The chemical problem at this site was how to cover a surface crowded with carboxylates but interrupted by aromatic and other nonpolar side chains. Acidic groups are costly to bury without a partner, while greasy patches favor close packing away from water. The target was the calcium binding protein CcbP, listed as from Anabaena, and the binder was a 92-residue minibinder. Every structure and binding effect described here was predicted by computer, and none was measured.

Target sequence: MPRRVREDPAREDRILFEIVVDAYNETERAMSWYYYLQDKLKLPFTAKCRLPRAASPTTTHLEVVVLAMAPEDECMSEVHVIAKAGRSKLTVPLEQLECLSEDSESRQAVSDWHYWRARGYMY

Starting binder: MKEGLSPEERIFEKRLKQSLGAFVRKAKKRLKFLKRGIAFPEGSYDRLEKRGKEHEKNRDIFSEEEQKKLEKGLELREKAVKKAREMRKANQ

Structure prediction before any mutation:
């Protein structure tokens, strides 16, 4: 099942009329999400990175610091960010990150992205 | 008075306010790409101009803070449209 969550009218309204408004093709929607997130996320922020399924049936998380949006051309299929884990920098799908920012707008923006992905929407 | 109770009017005002951020972000991004020599399709600039005119016509609906954001977006849009026209002339 590609979709796991029920429609949330408030998120649908925000996505349609604040995020992807006036976007008429896949590229424009991808760019709309990219710049909306770039605008809303207060960087840097701490996040938990969900480890791959192969690790355990119970989820395990690696704490990372999200430093920046990945470049636009790396976000045309899904949003990626540049995160620091220890001394390493990684490009990580935002879908894999639980935002731990104290900034409510940042938390909402990440949550809206998760909702988009969980609904199985295509750009 | 403030008897603008029409459901249609309330939705229009909500949609207008919701779209302001997207308008500003698009204006900024179009200009950034144009400065790098990368143009969006021409219809993209037409839609940006149409949205800006709608916002400008209805500026009284916006709060003072929102009006400042709108003014920034209109400035960016104008620069982007002007630069896009200059690039098209260079292709003649």
């Amino acid at each position: 099942m590609p979709r796991r969550v029920r429609e949330d009218p408030a998120r649908e309204d925000r996505i349609l009329f604040e995020i992807v408004v006036d976007a008429y093709n896949e590229t424009e929607r991808a760019m709309s999400w990219y710049y909306y997130l770039q605008d809303k996320l207060k960087l840097p922020f701490t996040a938990k990175c969900r480890l791959p399924r192969a690790a355990s049936p119970t989820t395990t998380h690696l704490e990372v610091v999200v430093l920046a949006m990945a470049p636009e051309d790396e976000c045309m299929s899904e949003v990626h960010v540049i995160a620091k884990a220890g001394r390493s920098k990684l490009t990580v799908p935002l879908e894999q990150l639980e935002c731990l920012s104290e900034d409510s707008e940042s938390r909402q923006a990440v949550s809206d992205w998760h909702y988009w992905r969980a609904r199985g929407y295509m750009y | 008075m403030k008897e603008g109770l029409s459901p249609e009017e309330r939705i229009f005002e909500k949609r207008l306010k919701q779209s302001l951020g997207a308008f500003v972000r698009k204006a900024k991004k179009r200009l950034k790409f144009l400065k790098r020599g990368i143009a969006f399709p021409e219809g993209s600039y037409d839609r940006l101009e149409k949205r800006g005119k709608e916002h400008e016509k209805n500026r009284d609906i916006f709060s003072e803070e929102e009006q400042k954001k709108l003014e920034k977006g209109l400035e960016l849009r104008e620069k982007a449209v002007k630069k896009a026209r200059e690039m098209r002339k260079a292709n003649q």

The first helix of the binder supplied most of the starting contacts, with others coming from the following loop and the second helix. Each candidate was built on the baseline, meaning the best design up to that point, and compared with it. All mutations were in the binder.

Predicted affinity for the Q18R candidate went down sharply. Gln18, in the first helix, had hydrogen bonded to target Asp13 and packed against target Phe17 and Glu18. Arginine might seem a natural partner for those acids, but the variant could not be placed reliably on the target. Its extra length or different hydrogen bonding geometry may have been a poor fit.

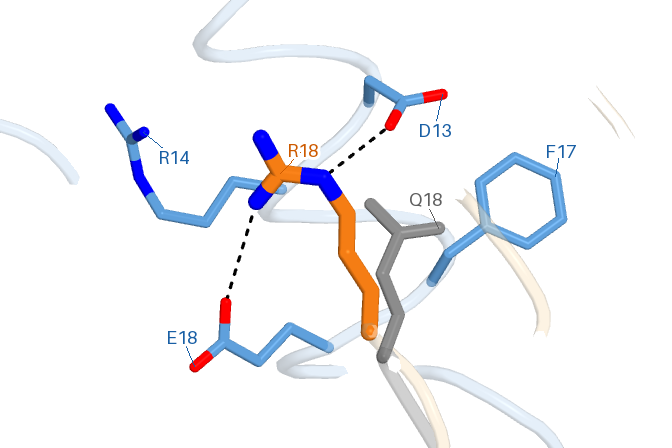
Q18R near target Asp13, Arg14, Phe17 and Glu18, with the old side chain in gray, the new one in orange and target residues in blue. In every panel, a dashed line is a polar contact in that particular model; the discussion ignores those that don't recur across predictions.

With R15L and R47P together, the modeled hold on the target loosened greatly. Arg15 in the first helix had formed a salt bridge with target Asp13 and rested on Phe17, while Arg47 in the second had paired with target Glu28 and rested on Tyr24. No dependable binding mode emerged. Both charges were gone and proline can disrupt a helix, so the blame could not be assigned to one mutation.

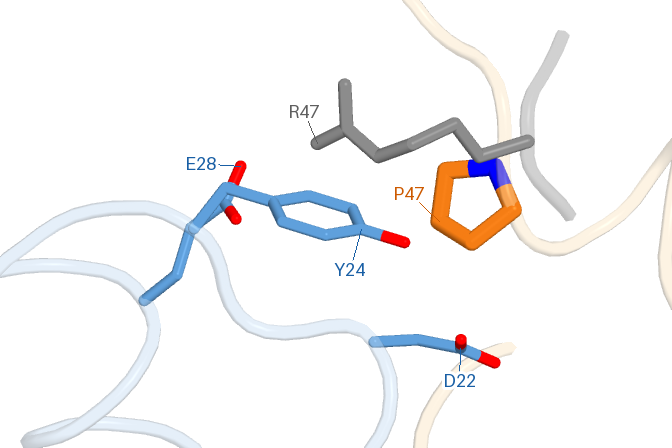
R47P, laid onto the earlier design's pose, near target Asp22, Tyr24 and Glu28.

The modeled complex suggested that F40Y left binding about where it was. Phe40, in the binder's loop, had packed on target Met31, whereas tyrosine made no lasting contact. That packing apparently contributed little, and the baseline stayed.

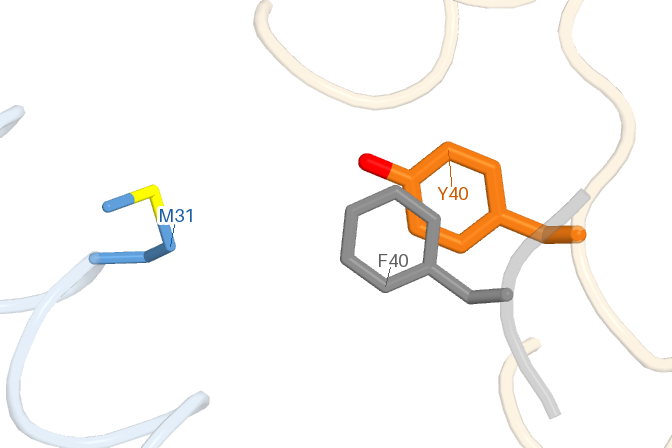
F40Y beside target Met31.

Once Q18D was introduced, the design became a far weaker binder in the prediction, with no trustworthy pose. Aspartate is shorter than glutamine and cannot donate the hydrogen bond that target Asp13 had accepted. It would also bring negative charge close to target Asp13 and Glu18. With both charges faring badly here, the neutral amide looked like the better match.

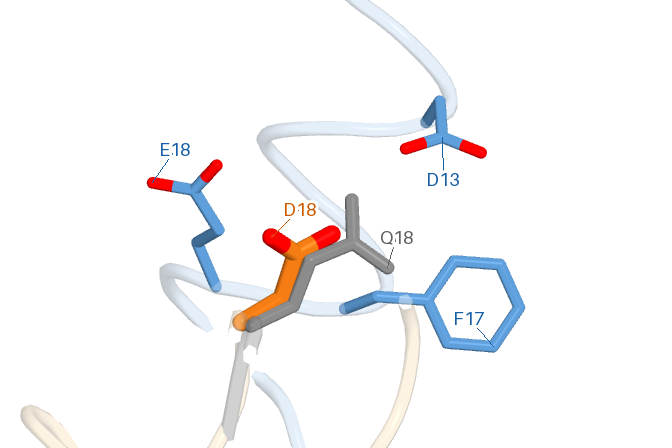
Q18D, laid onto the earlier design's pose, near target Asp13, Phe17 and Glu18.

Predicted affinity went up for the candidate carrying K26R and G43P. Lys26, in the first helix, had hydrogen bonded to the target backbone at Val21 and Asp22. Arginine kept the bond to Val21, packed on Asp22 and added a hydrogen bond to target Ser32, as its broad guanidinium group allows. Neither glycine nor proline at binder position 43 made steady contact, although proline may have stiffened the start of the second helix. The two effects could not be separated, and both mutations entered the baseline.

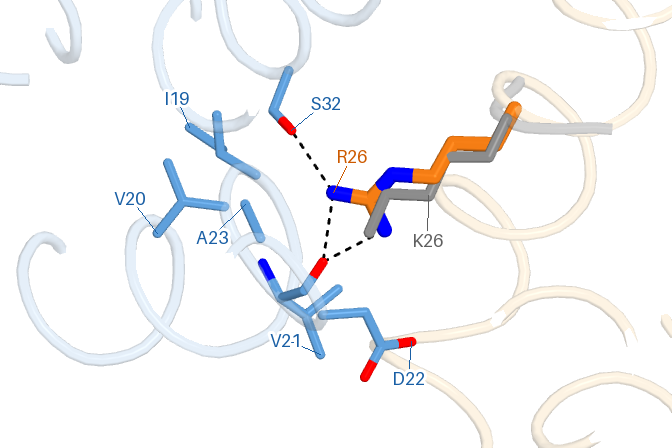
K26R near target residues Ile19 through Ala23 and Ser32.

With F40M, the computed hold on the target was essentially unchanged. In this baseline Phe40 only grazed target Tyr35, and the flexible methionine found no regular partner. There was little contact to lose, and the mutation was not kept.

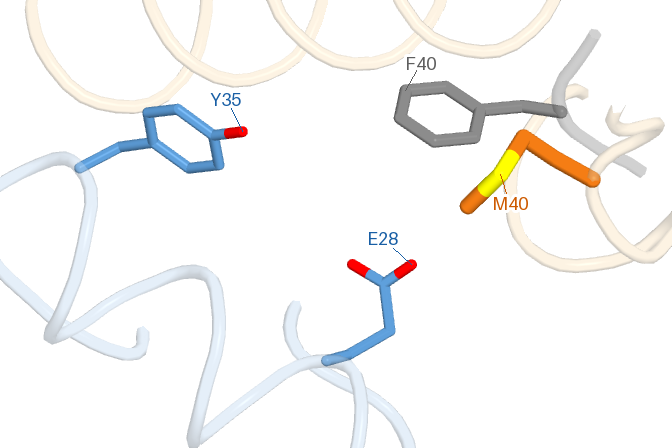
F40M near target Glu28 and Tyr35.

Modeling suggested that A22N loosened binding a great deal. Ala22 sat in the first helix, lightly brushing target Glu18 and Val21, and the asparagine variant had no convincing placement. Sparse contacts need not mean spare room: the methyl group may have been about all that fitted comfortably there.

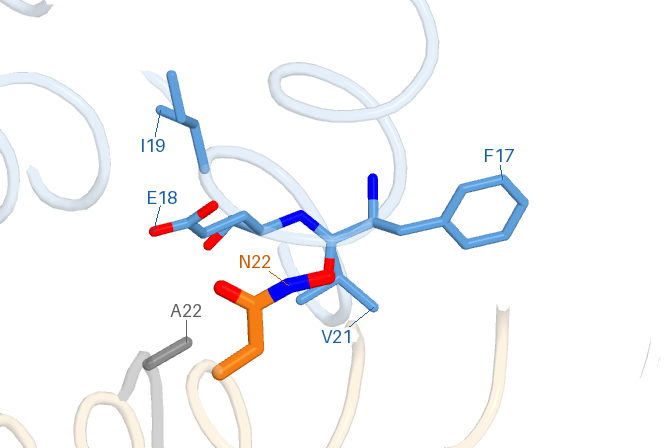
A22N near target Phe17, Glu18, Ile19 and Val21.

Once R15M and Q18Y were introduced, the design was expected to be a much weaker binder. The pair removed both the salt bridge from Arg15 and the hydrogen bond from Gln18 to target Asp13. Methionine and tyrosine could in principle have packed on target Phe17, but no reliable complex appeared. Losing polar partners and adding a bulky ring were both plausible causes.

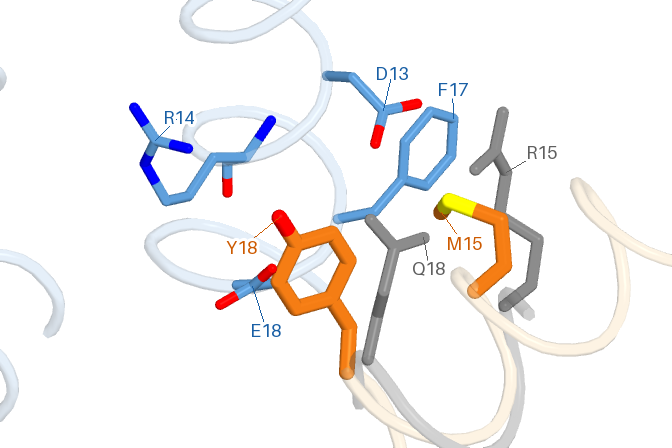
Q18Y and R15M, laid onto the earlier design's pose, near target Asp13, Arg14, Phe17 and Glu18.

Predicted affinity for the R15E and Q18E candidate fell steeply, and its position on the target was uncertain. Two side chains that had bonded to target Asp13 became carboxylates, which would likely repel it and the nearby target Glu18. Glutamate preserved the shape of Gln18, but the accompanying change at position 15 prevented a clean test of shape against charge.

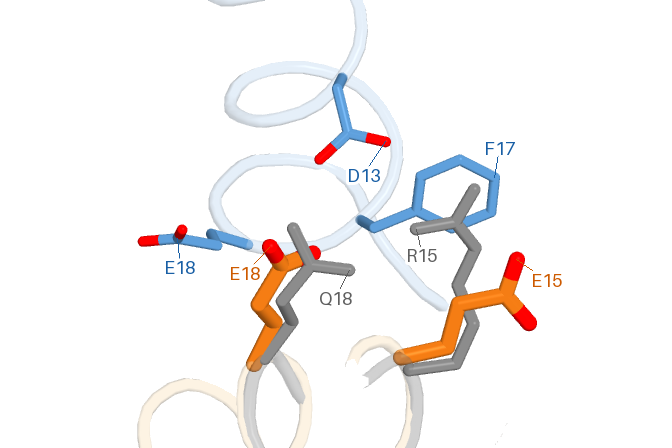
Q18E and R15E, laid onto the earlier design's pose, near target Asp13, Phe17 and Glu18.

With K29F, the predicted hold on the target tightened. Lys29, in the first helix, had been packing on target Tyr35 without a salt bridge. Phenylalanine covered both Tyr35 and Met31 of the target, a nonpolar patch well suited to a ring. The pose also shifted: binder Arg26 and Arg30 gained salt bridges to target Glu28, and Arg26 packed on target Ala23. Meanwhile binder Arg47 lost its bridge to Glu28, and binder Ser19 left target Val21. The benefit probably reflected both the packing and the rearrangement, and K29F joined the baseline.

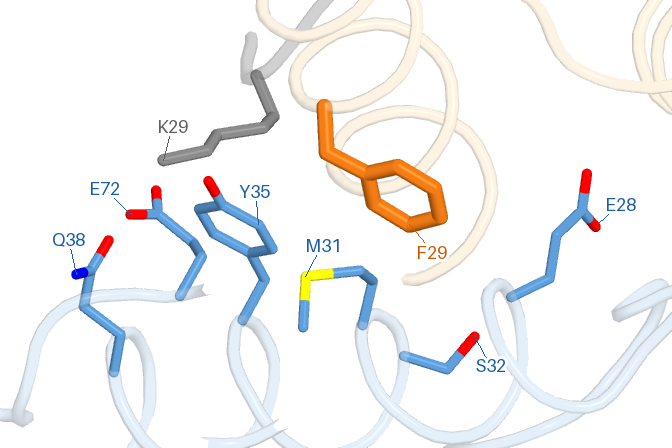
K29F near target Glu28, Met31, Ser32, Tyr35, Gln38 and Glu72.

The modeled complex suggested that E78K made no real difference to binding. This position in the third helix had no steady target contact with either side chain. The bridge from binder Arg26 to target Glu28 disappeared without an evident cost. Extra positive charge away from the interface brought no apparent benefit, so the baseline stood.

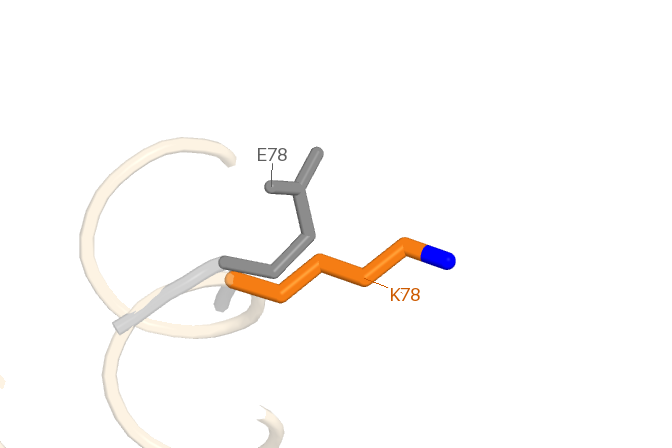
E78K, with no target residue close enough to be drawn.

Once F40Q was introduced, the design was predicted to be neither a tighter nor a weaker binder. Phe40 had by then been packing on target Thr27 and Glu28. Glutamine only skimmed Glu28, while binder Phe29 gained packing against it. The loop position had thus tolerated aromatic, aliphatic and polar replacements, none of which was carried forward.

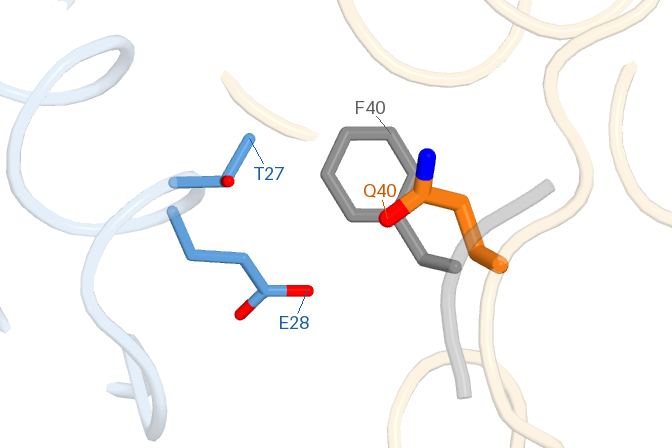
F40Q near target Thr27 and Glu28.

Predicted affinity for the R51Q candidate went down. Arg51, in the second helix, had formed a salt bridge with target Asp22. Glutamine still hydrogen bonded to that residue and packed on it, but offered no charge. Binder Pro41 and Pro43 also came off target Tyr24, and binder Arg26 lost its bridge to target Glu28. The ion pair may have helped hold this end of the binder against the target's loop, and Arg51 stayed.

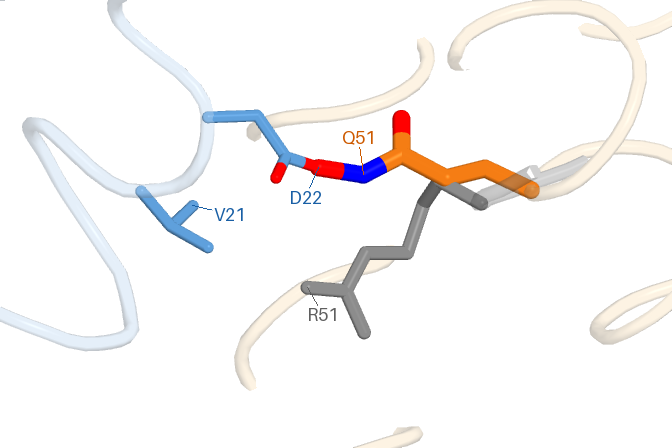
R51Q near target Val21 and Asp22.

With R30L, the modeled grip on the target tightened. Arg30 in the first helix had formed a salt bridge with target Glu28, which leucine hardly reached. Binder Arg26 traded its contacts with target Val21, Ala23 and Ser32 for a hydrogen bond to the backbone of Asp22. Binder Arg47 bonded to that backbone too, and binder Phe29 packed on target Glu28. Leucine's own contact did not explain the gain, though removing one of two arginines sharing Glu28 may have let the neighbors settle. R30L entered the baseline.

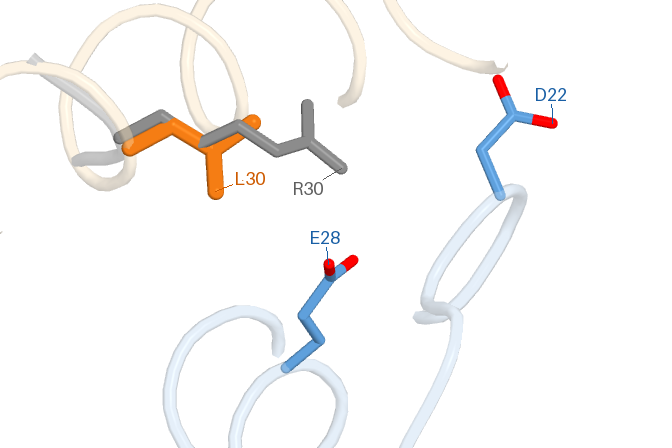
R30L near target Asp22 and Glu28.

Modeling suggested that A22H loosened binding relative to the baseline. Where alanine had made only faint contact, histidine hydrogen bonded to the target backbone at Ile19 and Val21 and packed on Val21. Those additions did not account for the decline. As with asparagine, the cost of accommodating a larger polar group may have outweighed any new bonds.

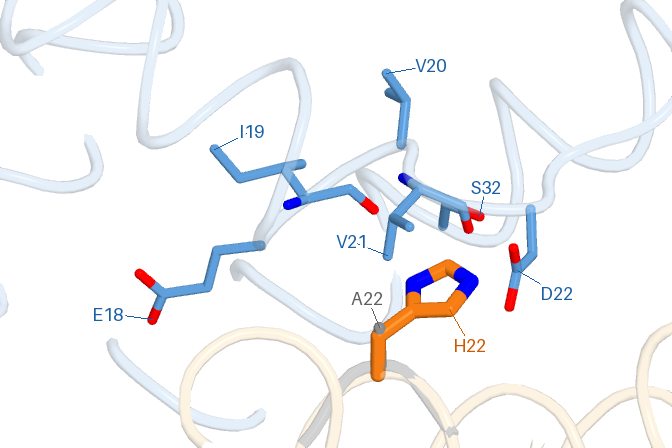
A22H near target residues Glu18 through Asp22 and Ser32.

Once R47I was introduced, the design was expected to bind about as tightly as before. Arg47 had hydrogen bonded to the target backbone at Asp22 and Ala23 and packed on Asp22 and Tyr24. Isoleucine kept only the packing, which appeared sufficient in this pose. The baseline was retained.

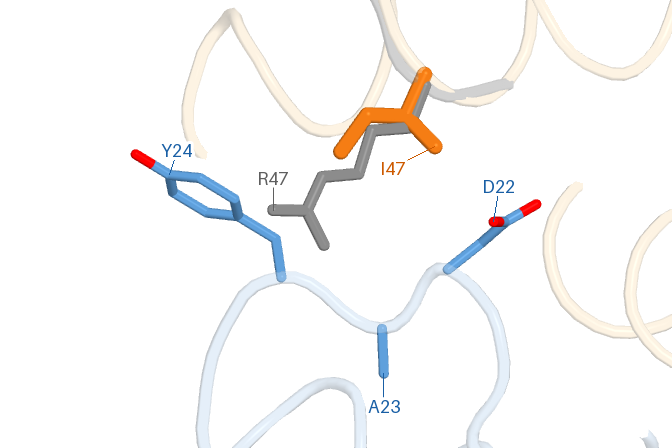
R47I near target Asp22, Ala23 and Tyr24.

The best design overall carried K26R, G43P, K29F and R30L. It was predicted to bind far better than the starting design, and its interface was modeled with confidence.

Final binder: MKEGLSPEERIFEKRLKQSLGAFVRRAKFLLKFLKRGIAFPEPSYDRLEKRGKEHEKNRDIFSEEEQKKLEKGLELREKAVKKAREMRKANQ

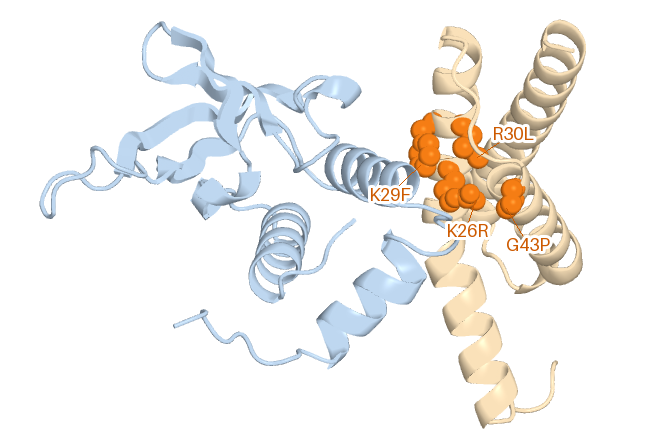
The whole final complex, with the target in pale blue, the binder in pale orange and the side chains that differ from the start as orange spheres.

Taken together, the predictions favored well-placed positive charges around a nonpolar patch. Binder Lys14, Arg15 and the neutral amide of Gln18 engaged target Asp13, and binder Arg51 paired with target Asp22. Binder Arg26 linked the target's Asp22 backbone to Glu28. Binder Arg25, Lys32 and Arg36 paired with target Asp39, Glu72 and Asp73, respectively, although none of those three was varied. The patch favored phenylalanine over lysine at binder position 29, against target Met31 and Tyr35, while the unmutated binder Phe33 covered target Met31 and Met76. Binder Pro41 and Pro43 rested on target Tyr24.

The predictions also favored a small alanine at binder position 22 and leucine over arginine at 30. Position 40 was permissive, and 47 accepted a hydrophobic side chain that preserved its packing. They argued against either charge at 18, larger polar groups at 22, removing the charge at 51, and stripping target Asp13 of its partners. Added positive charge or extra hydrogen bonds alone did not ensure tighter predicted binding.